# Substitutions in a minibinder designed against a Brochothrix alkaline shock protein

The starting design is a 69-residue minibinder modelled with its first strand paired along a strand of its target, the alkaline shock protein of Brochothrix. All structures and effects described here come from computation, not from experiment.

Target sequence: MVQALNHEELGQVEVAPEVLGVIASIAASEVEGVVDMHGTFYNALAEKFGRVNYTKGVKIDMINDAIVVDVYVTVAYGKAIPLVAEAVQENVQSTIYTMTNLDIREVNIHVVDIQIVKHA

Starting binder sequence: SMLMKELIFRLIDGKHYLTVYYYDEEEEEDKEVDIEFNPNEGELKEDEDGNFHFFYGDYDFIRKPKRLQ

This is the structural model for those sequences.
């Protein structure tokens, strides 16, 4: 279990590694301009807790006591791709922090494809 | 030409970076470039043939569109 400590209330919020993958995937898919989540990845964080888990379009690990999130997306051409990527980074980081009080040290957005809808 | 294969937008400790994997047609090899990145810069344009251009600084990364099924 990945733990977030709430110092003010002396409680701990325990987060299953599988839940982090789901949160990140949903947060990324919500962003305007993200057409699809690409691929299914082994959850390396869950493995460190003895669990087998795969997440859609998201790879999560803990490296040097810091959480690293890699997101793999297809982006719609009609959007400014750098702005879409920034929005994904912010929403993933913000959503995980809000739900778990965990700070994400590194968020990488892999734009693996660009989907263009041609007009006749 | 620099044929764009993948863009990786990195946010590390509040700082923005861009990694581009591309095929360099002149040198006929795959290459990687890491750029300190300002997300308010960069220009995305579609040309008359439907090719996607990502302009950043002196770079012009080109991606041919995929056909939808």
């Amino acid at each position: 279990m990945v733990q977030a400590l709430n110092h003010e209330e002396l409680g701990q919020v325990e987060v299953a590694p599988e839940v982090l993958g789901v949160i990140a995937s949903i947060a990324a898919s919500e962003v305007e301009g993200v057409v699809d989540m690409h691929g299914t990845f082994y959850n390396a964080l869950a493995e460190k807790f003895g669990r087998v888990n795969y997440t859609k379009g998201v790879k999560i690990d803990m490296i040097n006591d810091a959480i690293v999130v890699d997101v793999y997306v297809t982006v719609a051409y009609g959007k400014a791709i750098p702005l879409v990527a920034e929005a994904v980074q912010e929403n993933v980081q913000s959503t995980i922090y809000t739900m778990t009080n965990l700070d994400i040290r590194e968020v990488n957005i892999h734009v693996v494809d660009i989907q263009i809808v041609k007009h006749a | 030409s620099m044929l764009m294969k993948e863009l990786i937008f990195r946010l590390i400790d509040g700082k923005h970076y861009l990694t581009v994997y591309y095929y360099d047609e002149e040198e006929e090899e795959d290459k990687e470039v890491d750029i300190e990145f300002n997300p308010n810069e960069g220009e995305l344009k579609e040309d008359e043939d439907g090719n996607f251009h990502f302009f950043y600084g002196d770079y012009d990364f080109i991606r041919k569109p995929k056909r939808l099924q």

Binder residues Leu7, Phe9, Leu11 and Asp13 form backbone hydrogen bonds with target Val111, Ile109, Val107 and Arg105, respectively. Beside this pairing, binder side chains meet the target helix that carries Ile81, Pro82, Ala85 and Gln89, while the binder's later strands reach target Tyr77, Asp113 and Ile114. Each round modifies the parent, meaning the best design so far.

1. L7A alters a first-strand leucine whose backbone bonds to target Val111. The variant is predicted to bind about as strongly as the parent, which is retained. Ala7 makes the same hydrogen bond, suggesting that the pairing here does not need a large side chain.

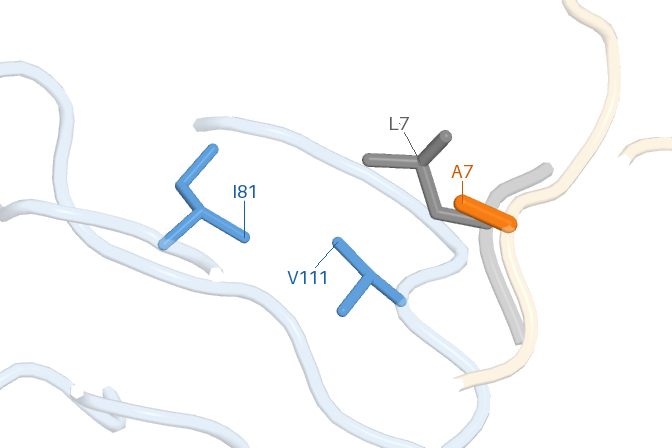
L7A beside target Ile81 and Val111, with the old side chain in gray, the new one in orange and target residues in blue. The close-ups each come from a single predicted structure, whose polar contacts are dashed; the discussion ignores those that don't recur across predictions.

2. I12L replaces a first-strand isoleucine that rests against target Glu106. There is reason to expect that it makes binding stronger, and it is carried forward. Leu12 touches target Arg105 as well as Glu106, and binder Leu7 gains contact with target Ile81 and Val111. Leucine branches farther from the backbone, which in this setting may help it reach the hydrocarbon portions of the charged side chains.

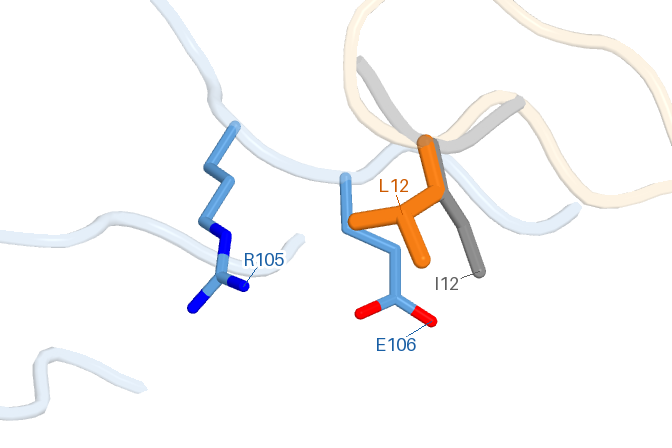
I12L beside target Arg105 and Glu106.

3. E46L, D49N and R63F are made together. Binder Glu46 has a backbone hydrogen bond to target Tyr77, Asp49 lies in a loop without lasting target contact, and Arg63, in the sixth strand, bonds to the backbone of target Val112 and forms a salt bridge with Asp113. Under these substitutions, the interface is predicted to become stronger, and all three enter the parent. Phe63 lies against target Ile114, Leu46 only grazes target Tyr77 and Ile116, and Asn49 stays clear. The new nonpolar contact may outweigh the lost polar bonds, but no single substitution can be credited.

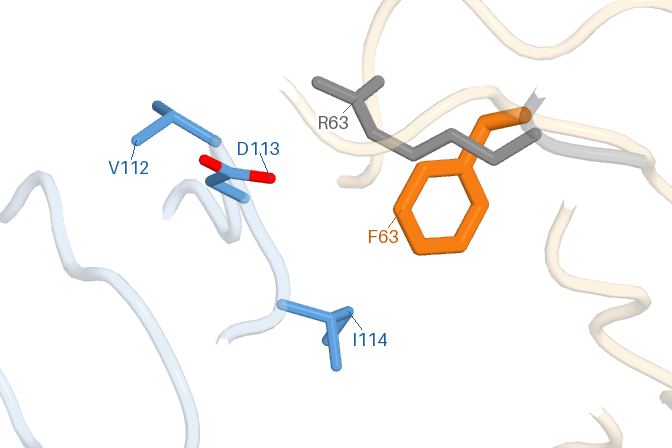
R63F beside target Val112, Asp113 and Ile114.

4. Here the reversal L12I is examined, in a parent whose Leu12 now touches only target Glu106. Predicted binding is essentially unaffected, and leucine stays. Ile12 makes the same contact, so the advantage of leucine in round 2 seems to depend on the surrounding design.

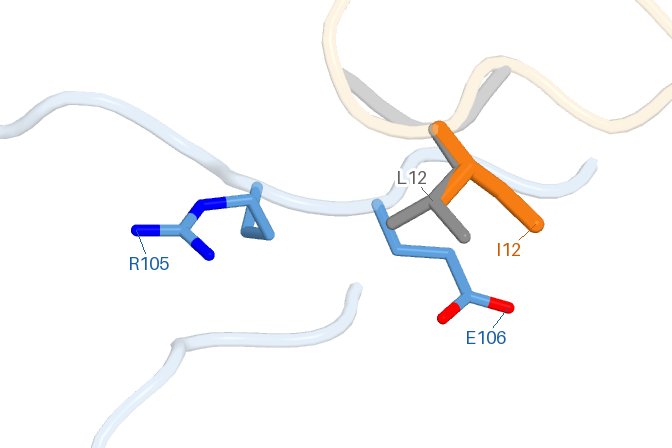
L12I beside target Arg105 and Glu106.

5. L12E changes the same leucine, which lies against target Glu106. The variant is expected to bind much less strongly and is set aside. Glu12 still touches that target glutamate, bringing two negative charges together. Repulsion is the likely reason that a position tolerant of both leucine and isoleucine disfavors this side chain.

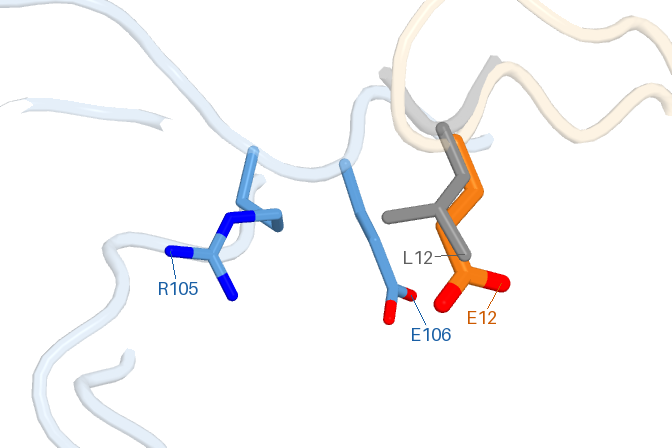
L12E beside target Arg105 and Glu106.

6. I35M alters a third-strand residue with no persistent target contact. There is reason to expect that it makes binding weaker, so Ile35 stays. Met35 also lies away from the target, while binder His16 loses a hydrogen bond to target Gln89 and other contacts shift. The effect may pass through the binder's own fold, since no direct contact explains it.

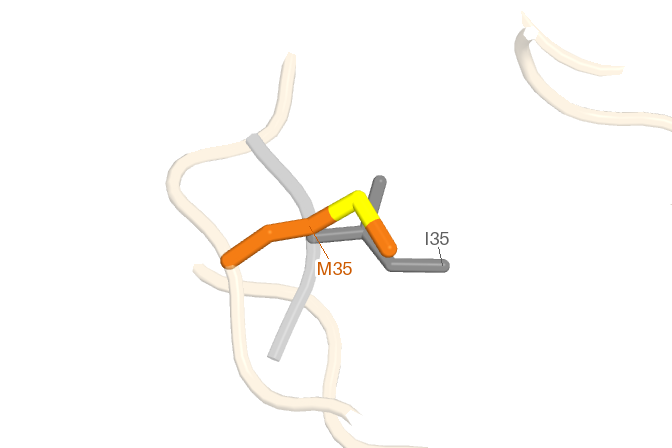
I35M, with no target residue near enough to be drawn.

7. L11Y replaces a first-strand leucine that touches target Gln89 and Val107 and pairs with the Val107 backbone. Under L11Y, the interface is expected to become much weaker, and the parent stands. Tyr11 keeps the backbone bond, but its side chain leaves Val107 and lies against target Gln89 and Gln93. Binder Phe9 and His16 both lose their hydrogen bonds to Gln89, suggesting that the bulky ring disturbs the arrangement around this glutamine.

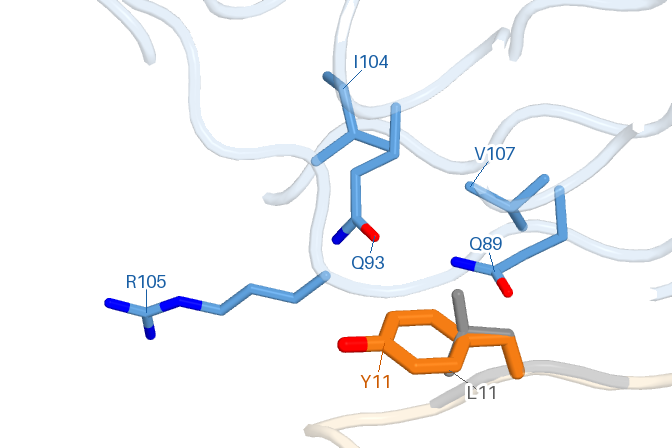
L11Y among target Gln89, Gln93, Ile104, Arg105 and Val107.

8. Here L11E is examined, at the same site between target Gln89 and Val107. Computed binding is greatly diminished, and Leu11 is retained. Glu11 merely brushes Gln89 and no longer pairs with Val107, while binder Asp13 loses its backbone bond and salt bridge to target Arg105. A carboxylate is costly to remove from water, which may be why this end of the strand loosens.

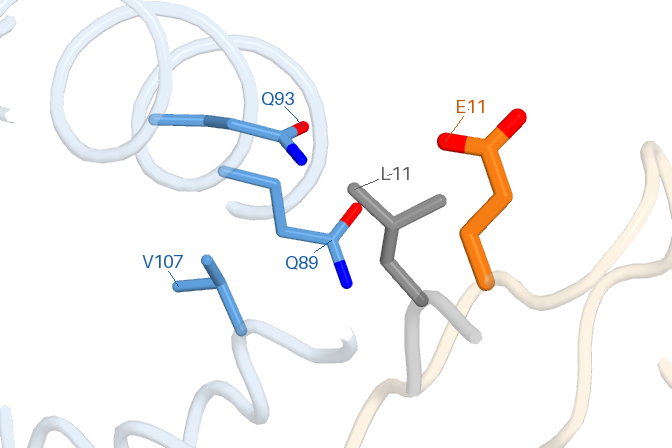
L11E among target Gln89, Gln93 and Val107.

9. I8T changes a first-strand isoleucine that leans on target His110. The variant is predicted to bind about as strongly, and the parent is kept. Thr8 preserves the contact and adds a hydrogen bond to the histidine. Both residues branch at the beta carbon and suit a strand, and the new bond may offset the smaller nonpolar surface.

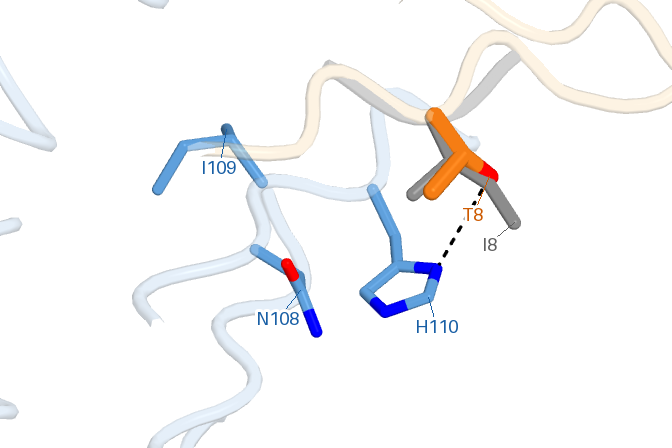
I8T beside target Asn108, Ile109 and His110.

10. E41P alters a loop glutamate in marginal contact with target Pro82. There is reason to expect that it makes binding much weaker, and it is not adopted. Pro41 only skims target Ala80, Pro82 and Leu83, and binder Phe37 loses contact with target Glu86. These changes hardly explain so large an effect; proline may restrict the loop to a less suitable shape.

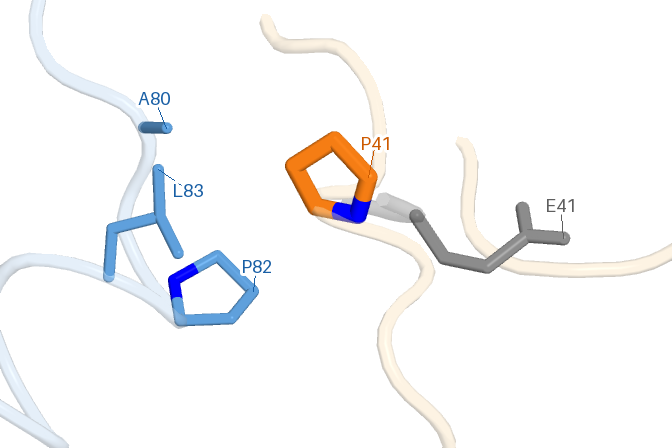
E41P near target Ala80, Pro82 and Leu83.

11. F9S, L12I and D13V are combined. Binder Phe9 sits among target Ile81, Pro82, Ala85 and Val111, Leu12 touches target Glu106, and Asp13 holds target Arg105 through a backbone bond and a salt bridge. Under this combination, the interface is predicted to become far weaker, and the parent stands. The variant cannot be placed reliably on the target. Because L12I alone is predicted to be neutral, the likely cause is loss of the aromatic ring, the salt bridge or both.

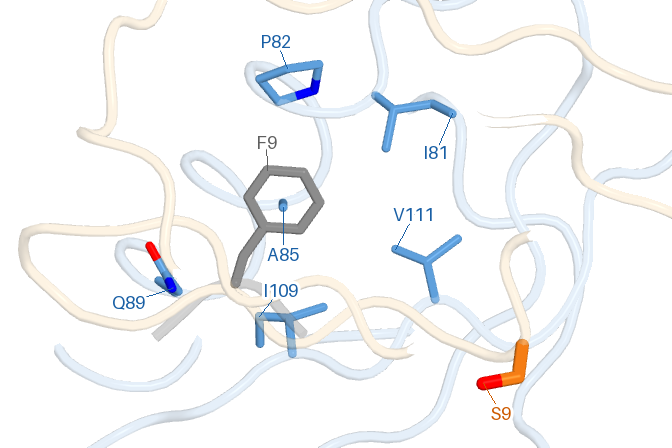
F9S, with the variant overlaid on the parent's pose, among target Ile81, Pro82, Ala85, Gln89, Ile109 and Val111.

12. Here L7G, I8L and F37I are examined together. Binder Leu7 touches and pairs with target Val111, Ile8 meets target His110, and the loop residue Phe37 covers target Pro82 and Glu86. Predicted binding is sharply diminished, and none of the three is kept. The binder shifts: Gly7 and Leu8 make only glancing contacts, Ile37 disengages, and Phe9 pairs with target Val111 while leaving Pro82 and Ala85. Flexible glycine may unsettle the strand where alanine does not, although its effect cannot be separated from the others.

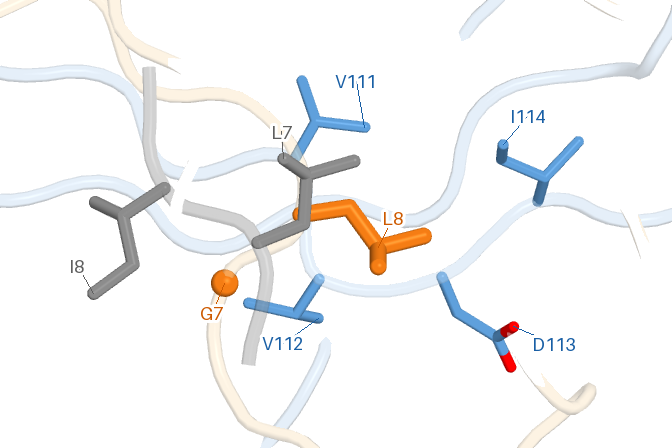
I8L and L7G, with the parent overlaid on the new pose, beside target Val111, Val112, Asp113 and Ile114.

13. M4I replaces a methionine early in the first strand that has no sustained target contact. The variant is predicted to bind more strongly, and it becomes the parent. Ile4 likewise stays off the target. Elsewhere, binder Pro39 and Lys66 gain contact with target Leu83 and Val112, respectively. Isoleucine's preference for strands may steady the binder, but the contacts offer no direct explanation.

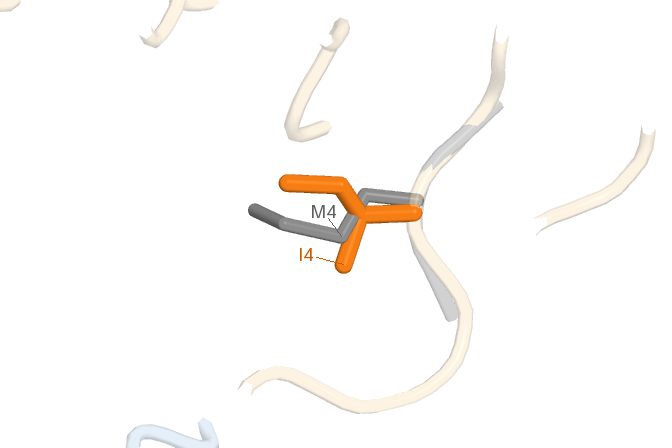
M4I, with no target residue near enough to be drawn.

14. L44N changes a fourth-strand leucine that lies against target Tyr77, Ile81 and Ile114. There is reason to expect that it makes binding far weaker, so Leu44 stays. Asn44 bonds to the backbone of target Lys79 and still touches Ile81, but it gives up Tyr77 and Ile114. The hydrogen bond apparently cannot repay the loss of cover over this hydrophobic patch.

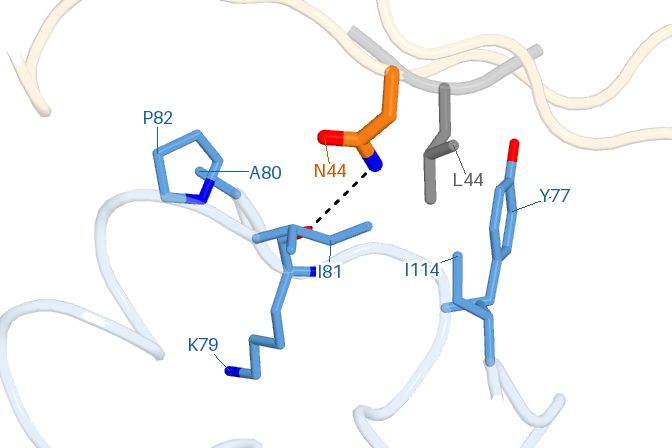
L44N among target Tyr77, Lys79, Ala80, Ile81, Pro82 and Ile114.

15. F63I replaces the phenylalanine introduced in round 3, which now spans target Val112, Asp113 and Ile114. Under F63I, the modelled interface becomes much weaker, and Phe63 is retained. Ile63 reaches only Ile114. Hydrophobic character alone therefore seems insufficient, and the broad, flat ring probably fits this stretch of the target better.

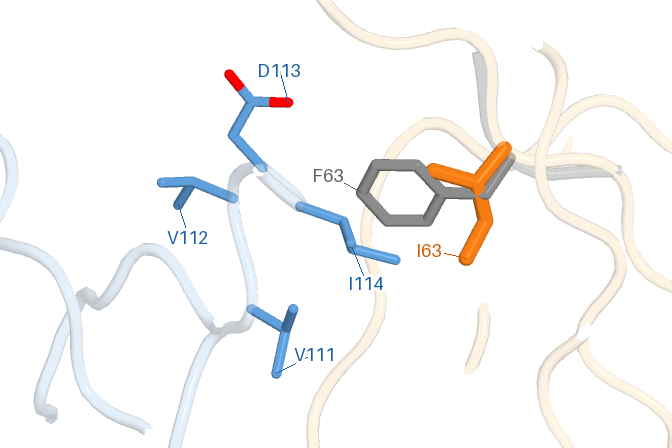
F63I beside target Val111, Val112, Asp113 and Ile114.

16. Here F9L, L11K and F37I are examined. Binder Phe9 contacts target Ile81, Pro82, Ala85 and Val111, Leu11 contacts target Gln89 and Val107, and Phe37 contacts target Pro82 and Glu86. Predicted binding is diminished, and the parent stands. Leu9 keeps its backbone bonds but no longer reaches Ile81 or Val111. Lys11 exchanges the leucine's contacts for a salt bridge with target Glu90, and Ile37 scarcely meets Pro82. Reduced nonpolar contact and strand pairing probably account for the decline, perhaps cushioned by the salt bridge.

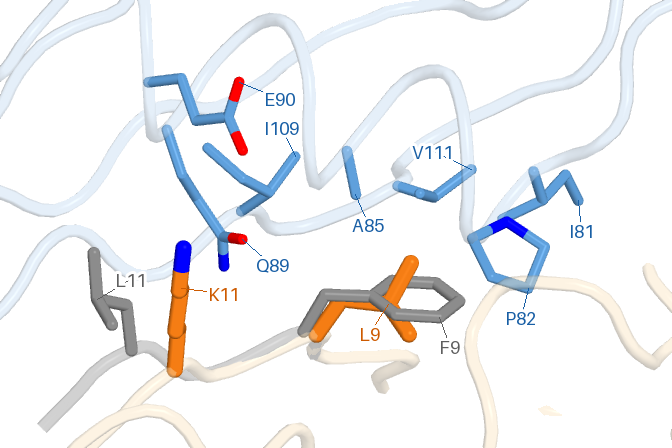
F9L and L11K among target Ile81, Pro82, Ala85, Gln89, Glu90, Ile109 and Val111.

17. I8L, F9E and F52M are made together. Binder Ile8 touches target His110, Phe9 lies between the target's helix and strand, and Phe52, in the fifth strand, meets target Tyr77, Ile114 and Ile116. The variant is expected to bind far less strongly and is set aside. No dependable arrangement of the complex emerges. A charge in the nonpolar site of Phe9 is a plausible cause, though the other substitutions may contribute.

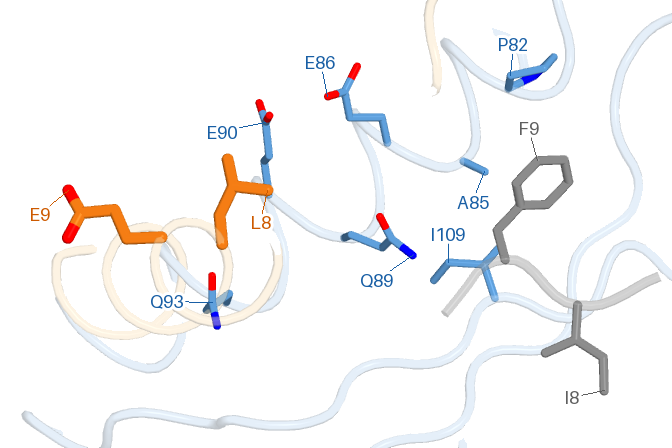
F9E and I8L, with the variant overlaid on the parent's pose, near target Pro82, Ala85, Glu86, Gln89 and Ile109.

18. F9H changes only the ring that sits among target Ile81, Pro82, Ala85 and Val111. There is reason to expect that it makes binding much weaker, and Phe9 is kept. The variant's position on the target is again uncertain. Histidine is aromatic but smaller and more polar than phenylalanine, so the site appears to need nonpolar bulk, in agreement with the serine, leucine and glutamate variants.

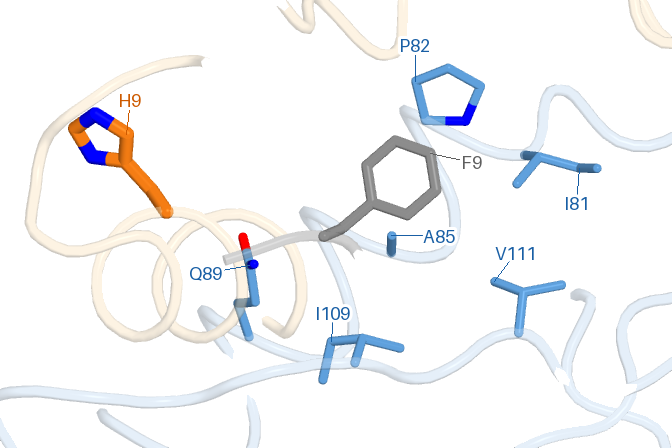
F9H, with the variant overlaid on the parent's pose, among target Ile81, Pro82, Ala85, Gln89, Ile109 and Val111.

The best design is the product of round 13, carrying M4I, I12L, E46L, D49N and R63F. It is predicted to bind far more strongly than the starting design, and its interface is modelled with confidence.

Final binder sequence: SMLIKELIFRLLDGKHYLTVYYYDEEEEEDKEVDIEFNPNEGELKLDENGNFHFFYGDYDFIFKPKRLQ

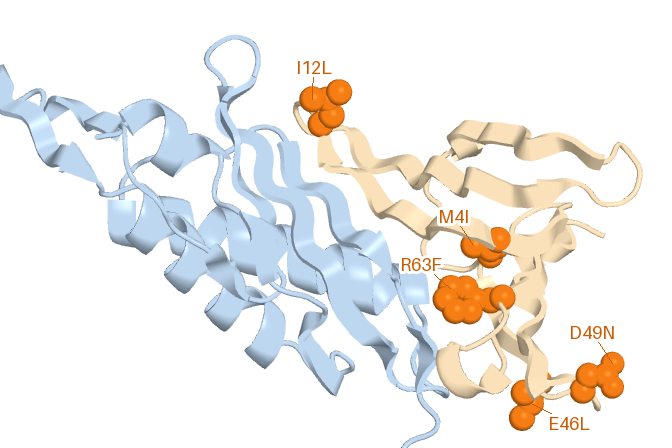
The final complex, with the target in pale blue, the binder in pale orange and side chains that differ from the start as orange spheres.

The predictions favor a binder whose first strand pairs with the target from Arg105 to Val111 and carries nonpolar side chains toward the adjoining helix. On the binder, position 9 is best served by phenylalanine and position 11 by leucine, with Asp13 meeting target Arg105 at the end of the pairing. There is more latitude at position 7 (leucine or alanine), position 8 (isoleucine or threonine) and position 12 (leucine or, in the later parent, isoleucine).

They also favor hydrophobic cover over target Tyr77, Ile81 and Ile114, with leucine at binder position 44 and a broad ring at 63. Binder Phe52 shares this patch and Phe37 rests on the helix, although neither is tested alone. The choices to avoid in the binder are polar residues at 9 or 44, tyrosine or glutamate at 11, a negative charge at 12 facing target Glu106, isoleucine at 63 and, outside the main contacts, methionine at 35 or proline at 41.